The target was the ribosome assembly RNA-binding protein YhbY from Lactobacillaceae.

Target sequence: MKLTGKQKRFLRARANRLRPIFEIGKNGPSAVWLTEIQRALASRELIKVNVLQNSATSLADIQTYIETNSDVVVVQTIGKTLILFKPSNHQNHQEISKKVFSI

Starting nanobody, numbered sequentially along the chain: QVQLQESGGGLVQPGGSLRLSCAASGSISSFDSMGWYRQAPGKQRELVAAILRKGGIGYADSVKGRFTISRDNAKNTVYLQMNSLKPEDTAVYYCTADSPRRGVEYWGQGTQVTVSS

The two are predicted to dock like this:
Amino acid sequence: MKLTGKQKRFLRARANRLRPIFEIGKNGPSAVWLTEIQRALASRELIKVNVLQNSATSLADIQTYIETNSDVVVVQTIGKTLILFKPSNHQNHQEISKKVFSI
Amino acid sequence: QVQLQESGGGLVQPGGSLRLSCAASGSISSFDSMGWYRQAPGKQRELVAAILRKGGIGYADSVKGRFTISRDNAKNTVYLQMNSLKPEDTAVYYCTADSPRRGVEYWGQGTQVTVSS
């Protein structure tokens, strides 16, 4: 999925108030981690992930892992955070996707 | 609608092995992931192994090196080989799958694994 610049700006603005709910430490990303990420996105559509200082995995490698192994969109990497987006197929959890795709 | 059915649980001594199976009533090739959760009494459930649609595999630190997840798409079945079992592995093990079309988690009924001397 490709997002326009306007769509990315909307998602970044929405993400400013989010607290990170996932972290990546010394063990890096994994299929267990990404499965839990995707389950969170099914209800939240937009989340933040922190990369801890003890991580041996670069932001670029984490982004590549996510994009290679899923349909999750990496909206932005900022400092030690990633902003992740995936539209929900749950009718009750589509607030963000409905707004972003109307832009 | 997909149904998941686990089998292979039981009582085993520490250091022993069990192989869990999870048979799906339909094709598993389209799920974003399949995996195994476990839940011991009074504890939160823990995702211990997962296999992604594109084949990536991962494990929780607590089971890494001892558990192996595998998938047979022709049989619509996911397996969990559990070796070097410890009393801490005692739990109900649930097979789960994530469907991209429904945005829904599917869960099996669970199978009890008890590791006791």

Every structure and binding outcome described here was predicted by computation, not measured.

## Design 1: L52E/G58V

The CDR2 mutations L52E/G58V ranked far below the starting nanobody, the first incumbent. Leu52 had rested against the target's Ala31 and Asn69, and Gly58 had grazed its Ala31 and Val32. The variant could not be placed reliably. A charge replacing a hydrophobic contact, or a branched side chain replacing glycine, could have been responsible.

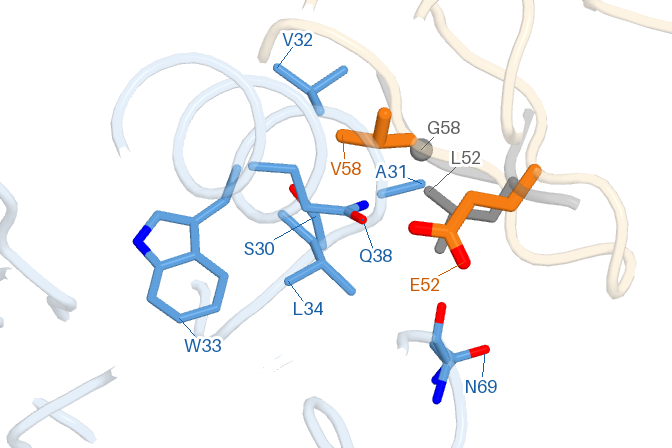
L52E/G58V laid onto the incumbent's pose, with old side chains gray, new ones orange and target residues, including Ala31, Val32 and Asn69, blue. These views use one predicted model apiece and draw its polar contacts as dashes; a bond that most other predictions lack is treated as absent in the text.

## Design 2: G58A/E105S

G58A/E105S was predicted to be strongly deleterious and gave no dependable binding mode. Alanine added a methyl group near the target's Ala31 and Val32, while serine removed the CDR3 carboxylate that had paired with its Arg39. The two effects could not be separated.

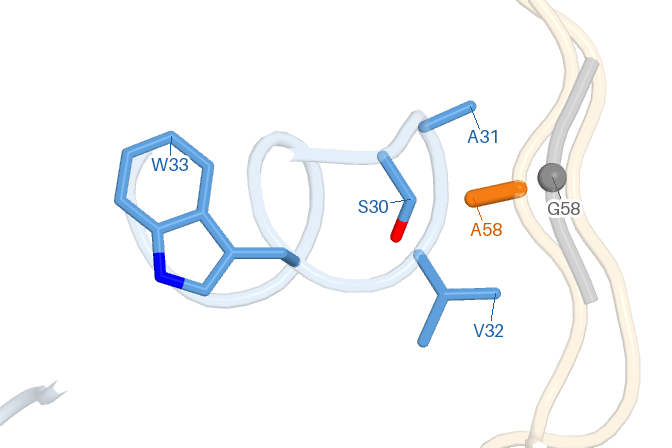
G58A laid onto the incumbent's pose, beside target Ala31 and Val32.

## Design 3: G56P

G56P ranked higher and became the incumbent. In CDR2, Gly56 had lightly touched the target's Ala31 and Asn69, and proline extended this light contact to its Tyr65. The binder's Asp32 also lost its like-charge proximity to target Asp71. These changes were small, and proline may have helped mainly by stiffening the loop.

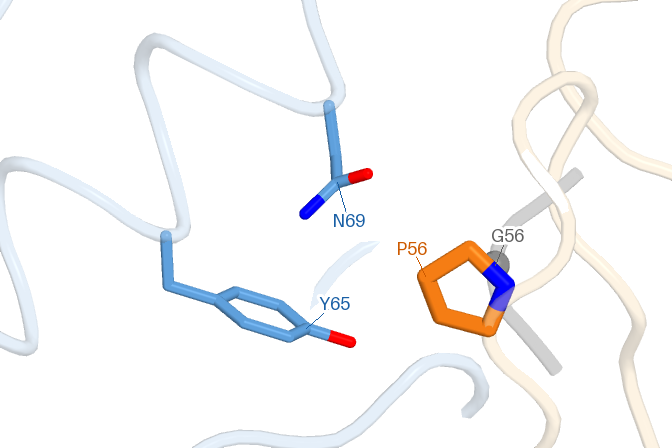
G56P near target Tyr65 and Asn69.

## Design 4: L52F/E105D

With L52F/E105D, predicted affinity was much lower, and the pose became uncertain. Phenylalanine was bulkier than the leucine that had fitted against target Ala31 and Asn69. Aspartate kept the charge of Glu105 but shortened its reach toward target Arg39. Either change in shape might have been costly.

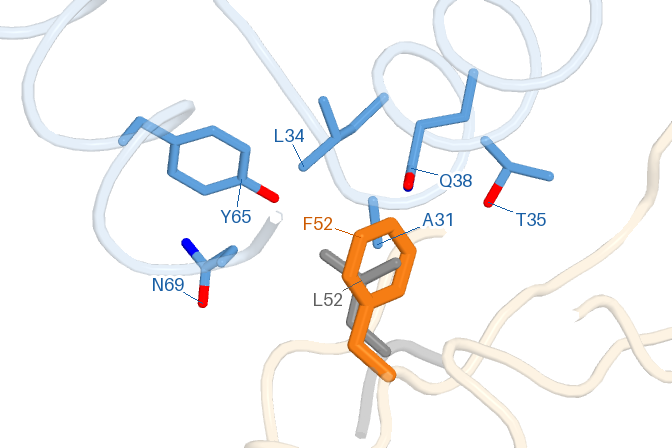
L52F among target Ala31, Leu34, Thr35 and Asn69.

## Design 5: L52H/T96Y

L52H/T96Y ranked far lower, with no trustworthy complex to inspect. Histidine put a polar ring where leucine had met target Ala31 and Asn69. In CDR3, a large tyrosine replaced the threonine that had hydrogen-bonded to target Arg39, possibly crowding that site.

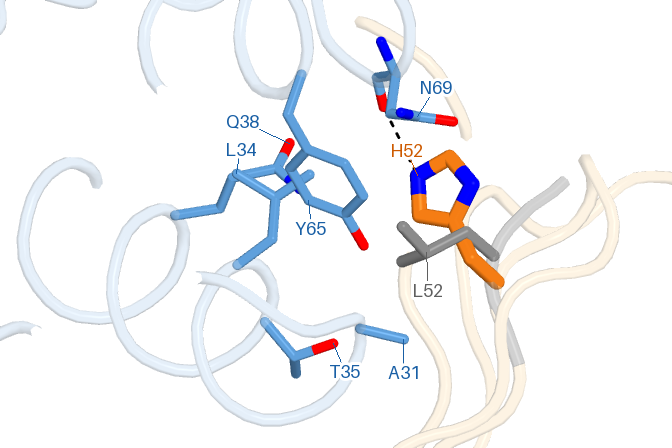
L52H among target Ala31, Leu34, Thr35 and Asn69.

## Design 6: T96V/A97S

The modelled interaction got weaker with T96V/A97S. Valine resembled threonine in shape but lacked the hydroxyl, and the hydrogen bond to target Arg39 gave way to a glancing contact. Ala97 had brushed the same arginine, whereas Ser97 made no steady contact. The missing hydrogen bond was a plausible cause, though it was not isolated.

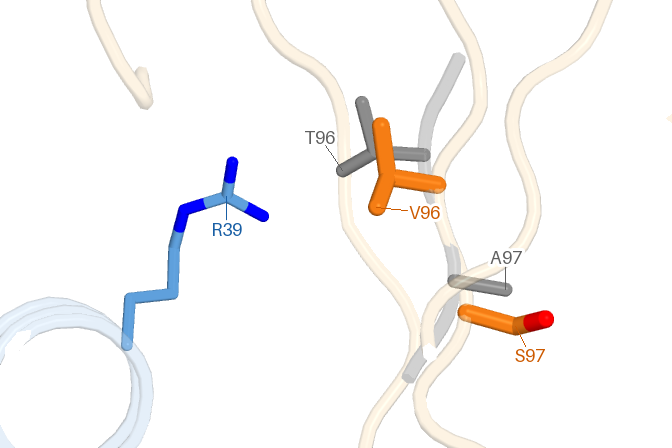
T96V/A97S beside target Arg39.

## Design 7: P56F/Y59I

P56F/Y59I was predicted to be highly deleterious. Pro56 had skimmed the target's Ala31, Tyr65 and Asn69, and Tyr59 its Val32. The variant had no well-defined pose, and the loss of such light contacts explained little. An altered CDR2 conformation was one possibility.

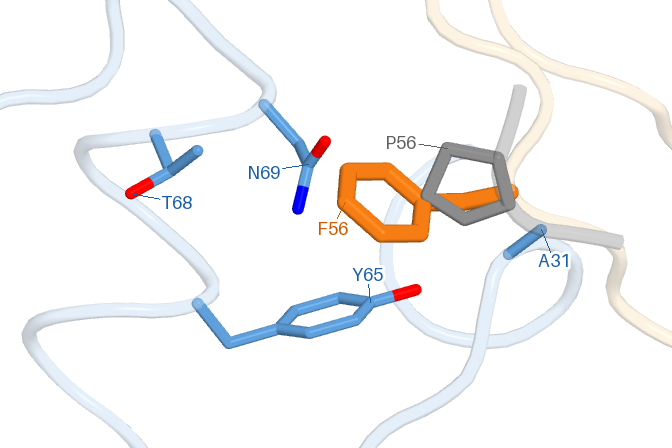
P56F laid onto the incumbent's pose, near target Ala31, Tyr65, Thr68 and Asn69.

## Design 8: T96Q

T96Q alone made predicted affinity much lower and left the binding mode unresolved. Glutamine could form hydrogen bonds, as Thr96 had with target Arg39, but its polar group lay farther from the backbone. Polarity alone therefore seemed insufficient here, and side-chain length probably mattered too.

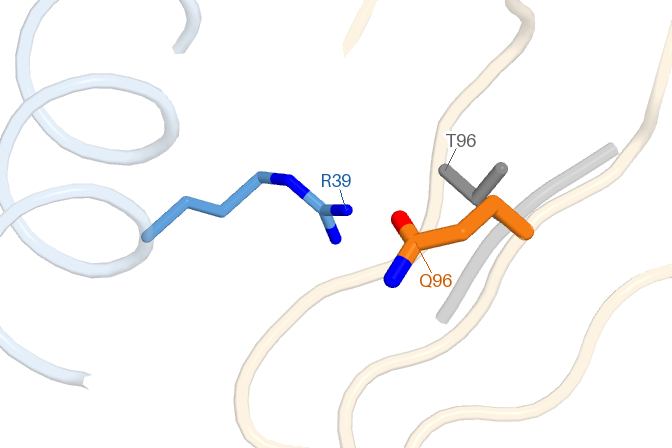
T96Q beside target Arg39.

## Design 9: Y59F/T96E

Y59F/T96E ranked below the incumbent. Phe59 kept tyrosine's faint contact with target Val32, and Glu96 exchanged threonine's hydrogen bond for a salt bridge with target Arg39. However, the binder's Asp98 lost its own salt bridge to that arginine, Tyr37 stopped packing against it, and Ser33 lost its hydrogen bond to target Thr35. The new acid appeared to compete with existing partners.

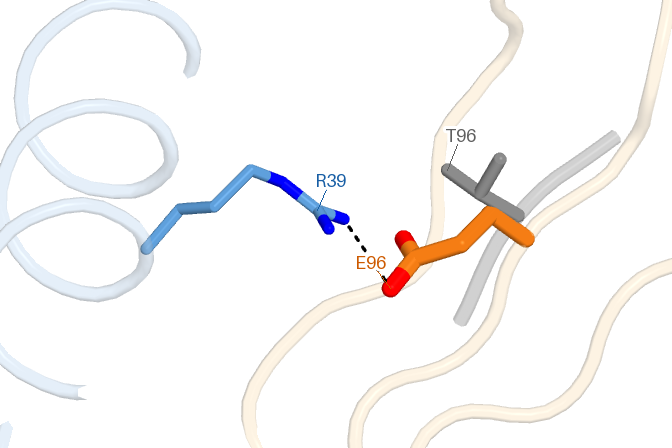
T96E beside target Arg39.

## Design 10: Y59W

The modelled interaction got much weaker with Y59W, and no reliable pose emerged. Tyr59 had only grazed target Val32, so its contacts offered little explanation. The larger indole may have been hard to accommodate beside the rest of CDR2.

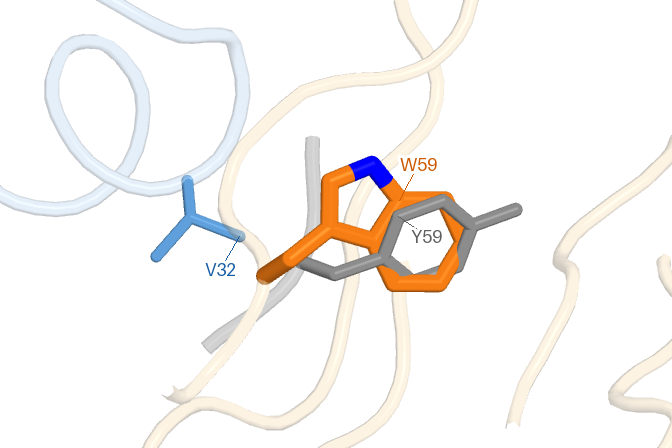
Y59W laid onto the incumbent's pose, near target Val32.

## Design 11: A97D

A97D was predicted to be deleterious. Where alanine had brushed target Arg39, Asp97 hydrogen-bonded to it, but only through the backbone. That arginine lost its hydrogen bond with the binder's Tyr37 and its salt bridge with Asp98. Elsewhere, the binder's Lys54 packed against target Asn69, and its Arg53 paired with target Asp71, although binder Asp32 also approached that acid. The disruption around the arginine apparently outweighed the gains.

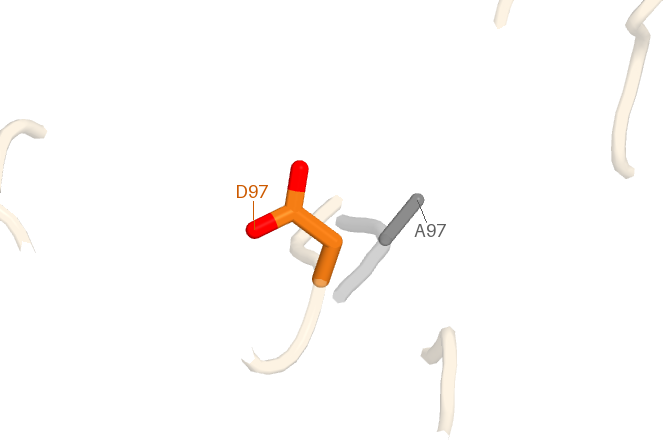
A97D, with no target residue close enough to be drawn.

## Design 12: Y59H/R102N

Y59H/R102N ranked far higher and was carried forward, with G56P, as the incumbent. His59 touched target Val32 as lightly as tyrosine had. In CDR3, Arg102 had skimmed target Asn89, and Asn102 skimmed both that residue and the neighboring His90. The binder's Asp98 gained packing against target Arg39, while its Asp32 again lay near target Asp71. These modest shifts did not explain so large a gain, and neither mutation could be credited alone.

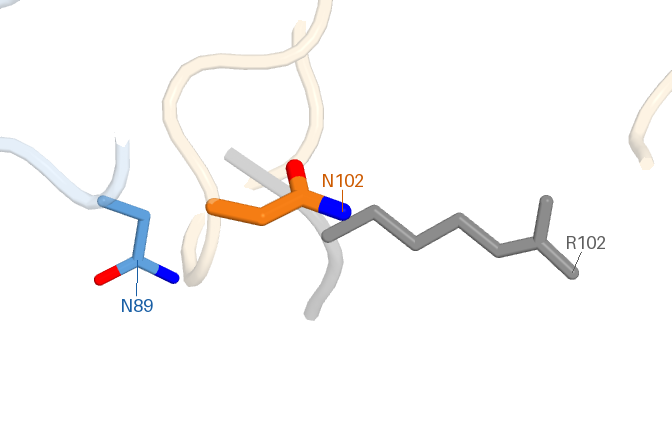
R102N near target Asn89.

## Design 13: G58N

G58N ranked far lower, and its placement on the target was uncertain. Gly58 had lain just against the target's Ala31 and Val32. This single mutation agreed with the earlier pairs containing valine or alanine here, suggesting that the position lacked room for a side chain or needed glycine's backbone freedom.

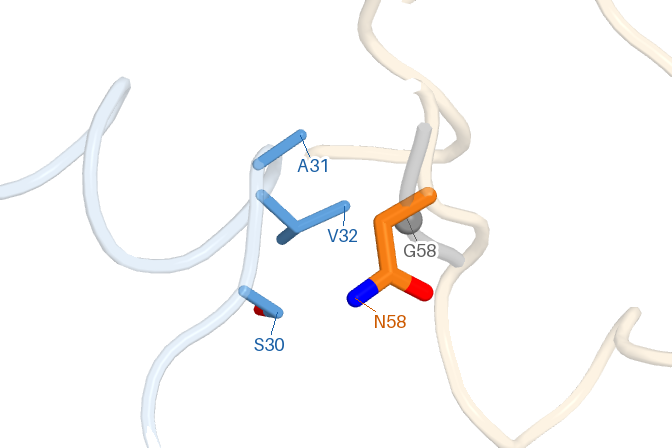
G58N beside target Ser30, Ala31 and Val32.

## Design 14: G103T

Predicted affinity was lower with G103T. In CDR3, the backbone of Gly103 had hydrogen-bonded to target His90, whereas threonine leaned on target Asn89. The binder's Asn102 gained a hydrogen bond to the backbone of target Gln38, and its Thr96 packed against target Arg39, but its Ser33 lost the bond to target Thr35. The branched residue may have shifted the loop at the expense of better contacts.

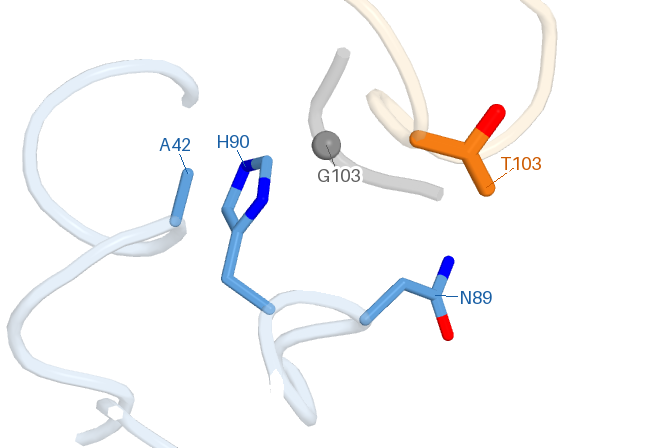
G103T near target Ala42, Asn89 and His90.

## Design 15: S33H

S33H, in CDR1, weakened the modelled interaction. Serine had both packed against and hydrogen-bonded to target Thr35. Histidine kept the packing and reached target Gln38 but gave up the hydrogen bond, and the binder's Asp98 no longer packed against target Arg39. A small hydroxyl seemed to suit this spot better than a ring.

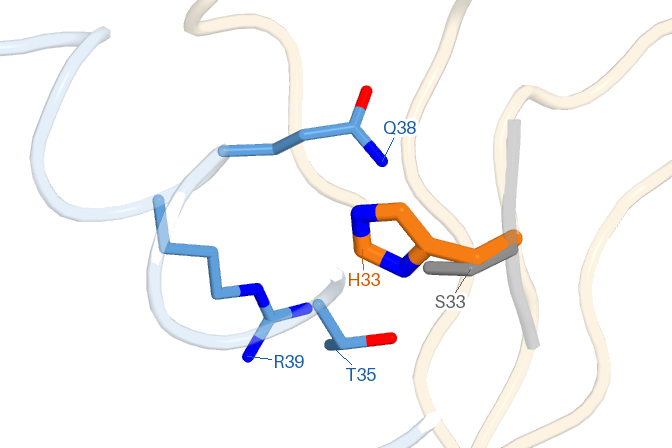
S33H against target Thr35, Gln38 and Arg39.

## Design 16: S33Y

S33Y was predicted to be strongly deleterious. Tyrosine spread across the target's Thr35, Gln38 and Arg39 without keeping serine's hydrogen bond. The arginine lost its hydrogen bond with binder Thr96 and its packing with binder Asp98. The binder's Ala50 shifted from target Ala31 to Thr35, and its Arg53 gained a salt bridge with target Asp71. The larger ring probably wedged the interface out of register.

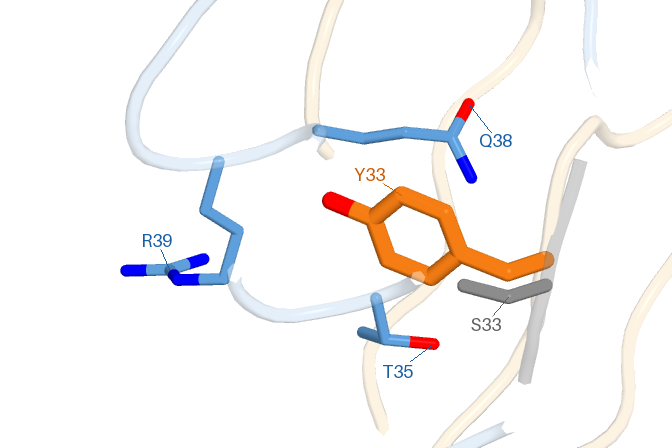
S33Y against target Thr35, Gln38 and Arg39.

## Design 17: P100F

P100F was predicted to be beneficial and became the incumbent. In CDR3, Pro100 had made no steady contact, whereas phenylalanine lay across the target's Thr35, Gln38 and Arg39. The backbone of binder Gly103 also gained a hydrogen bond to target Asn89. The binder's Asp32 lost both its salt bridge with target Lys86 and its proximity to target Asp71, and its Asp98 lost packing against target Arg39. The ring likely helped by covering the nonpolar parts of these helical side chains from a position with room for it.

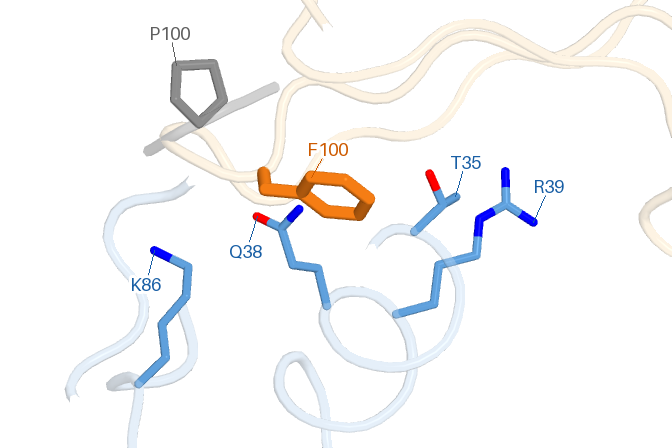
P100F among target Thr35, Gln38, Arg39 and Lys86.

## Design 18: P56L/F100W

P56L/F100W ranked far below the incumbent. Leu56 packed against target Tyr65, which proline had only grazed. Trp100 left the target's Thr35 and Arg39 to lie against its Leu34, Gln38 and Ser70, with a backbone hydrogen bond to its Lys86. The backbones of binder Arg101 and Asn102 replaced that of Gly103 in bonding to target Asn89. Either a rearranged CDR3 or a looser CDR2 could have accounted for the drop.

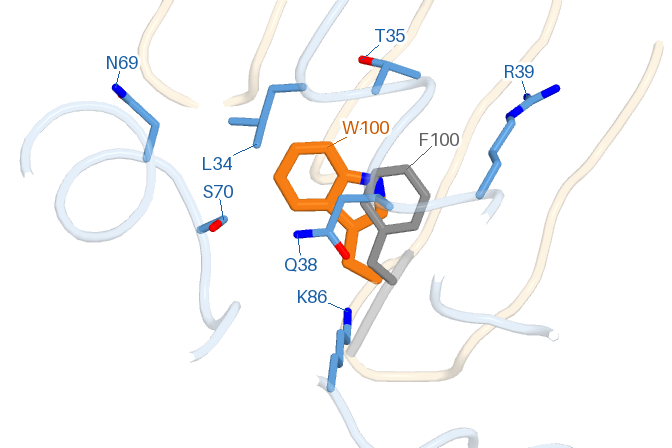
F100W among target Leu34, Thr35, Gln38, Arg39, Ser70 and Lys86.

## What the predictions favored

The best design overall was design 17, carrying G56P/Y59H/P100F/R102N. It ranked far above the starting nanobody, and its interface was modelled with confidence.

Final sequence: QVQLQESGGGLVQPGGSLRLSCAASGSISSFDSMGWYRQAPGKQRELVAAILRKGPIGHADSVKGRFTISRDNAKNTVYLQMNSLKPEDTAVYYCTADSFRNGVEYWGQGTQVTVSS

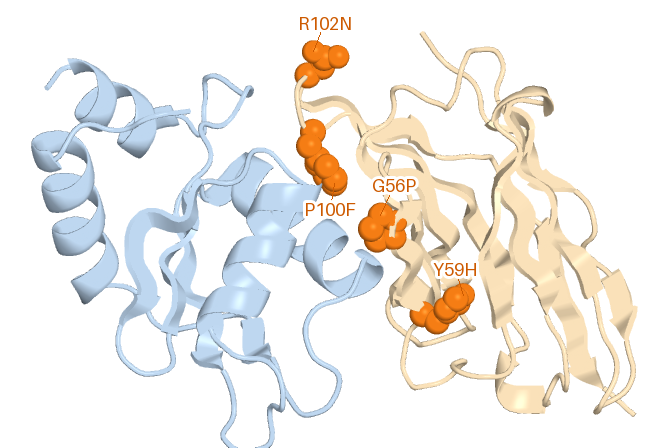
The whole final complex, with the target pale blue, the binder pale orange and side chains that differ from the start as orange spheres.

The predictions favored a binder organized around the target's Arg39, with salt bridges from binder Asp98 and Glu105, a hydrogen bond from Tyr37 and aromatic packing from Phe100. Threonine remained the preferred residue at binder position 96, although its hydrogen bond was not among the final contacts. Designs with additional acids at 96 or 97 lost existing bonds to the arginine and ranked lower.

Along the same helix, target Thr35 was best served by the small hydroxyl of binder Ser33. The target's Ala31 and Val32 were covered by aliphatic side chains from binder Leu47, Ala50 and Leu52. At the margins, binder Lys54 hydrogen-bonded to the backbone of target Thr68, and binder Asp61 to target Asn27.

In the binder's loops, the models favored proline at 56, glycine at 58 and 103, and His59 together with Asn102. They disfavored rings at 33, a side chain at 58, tryptophan at 59 and longer residues at 96. Added bulk was best placed at position 100, where phenylalanine reached the target helix while the salt bridges to its Arg39 stayed intact.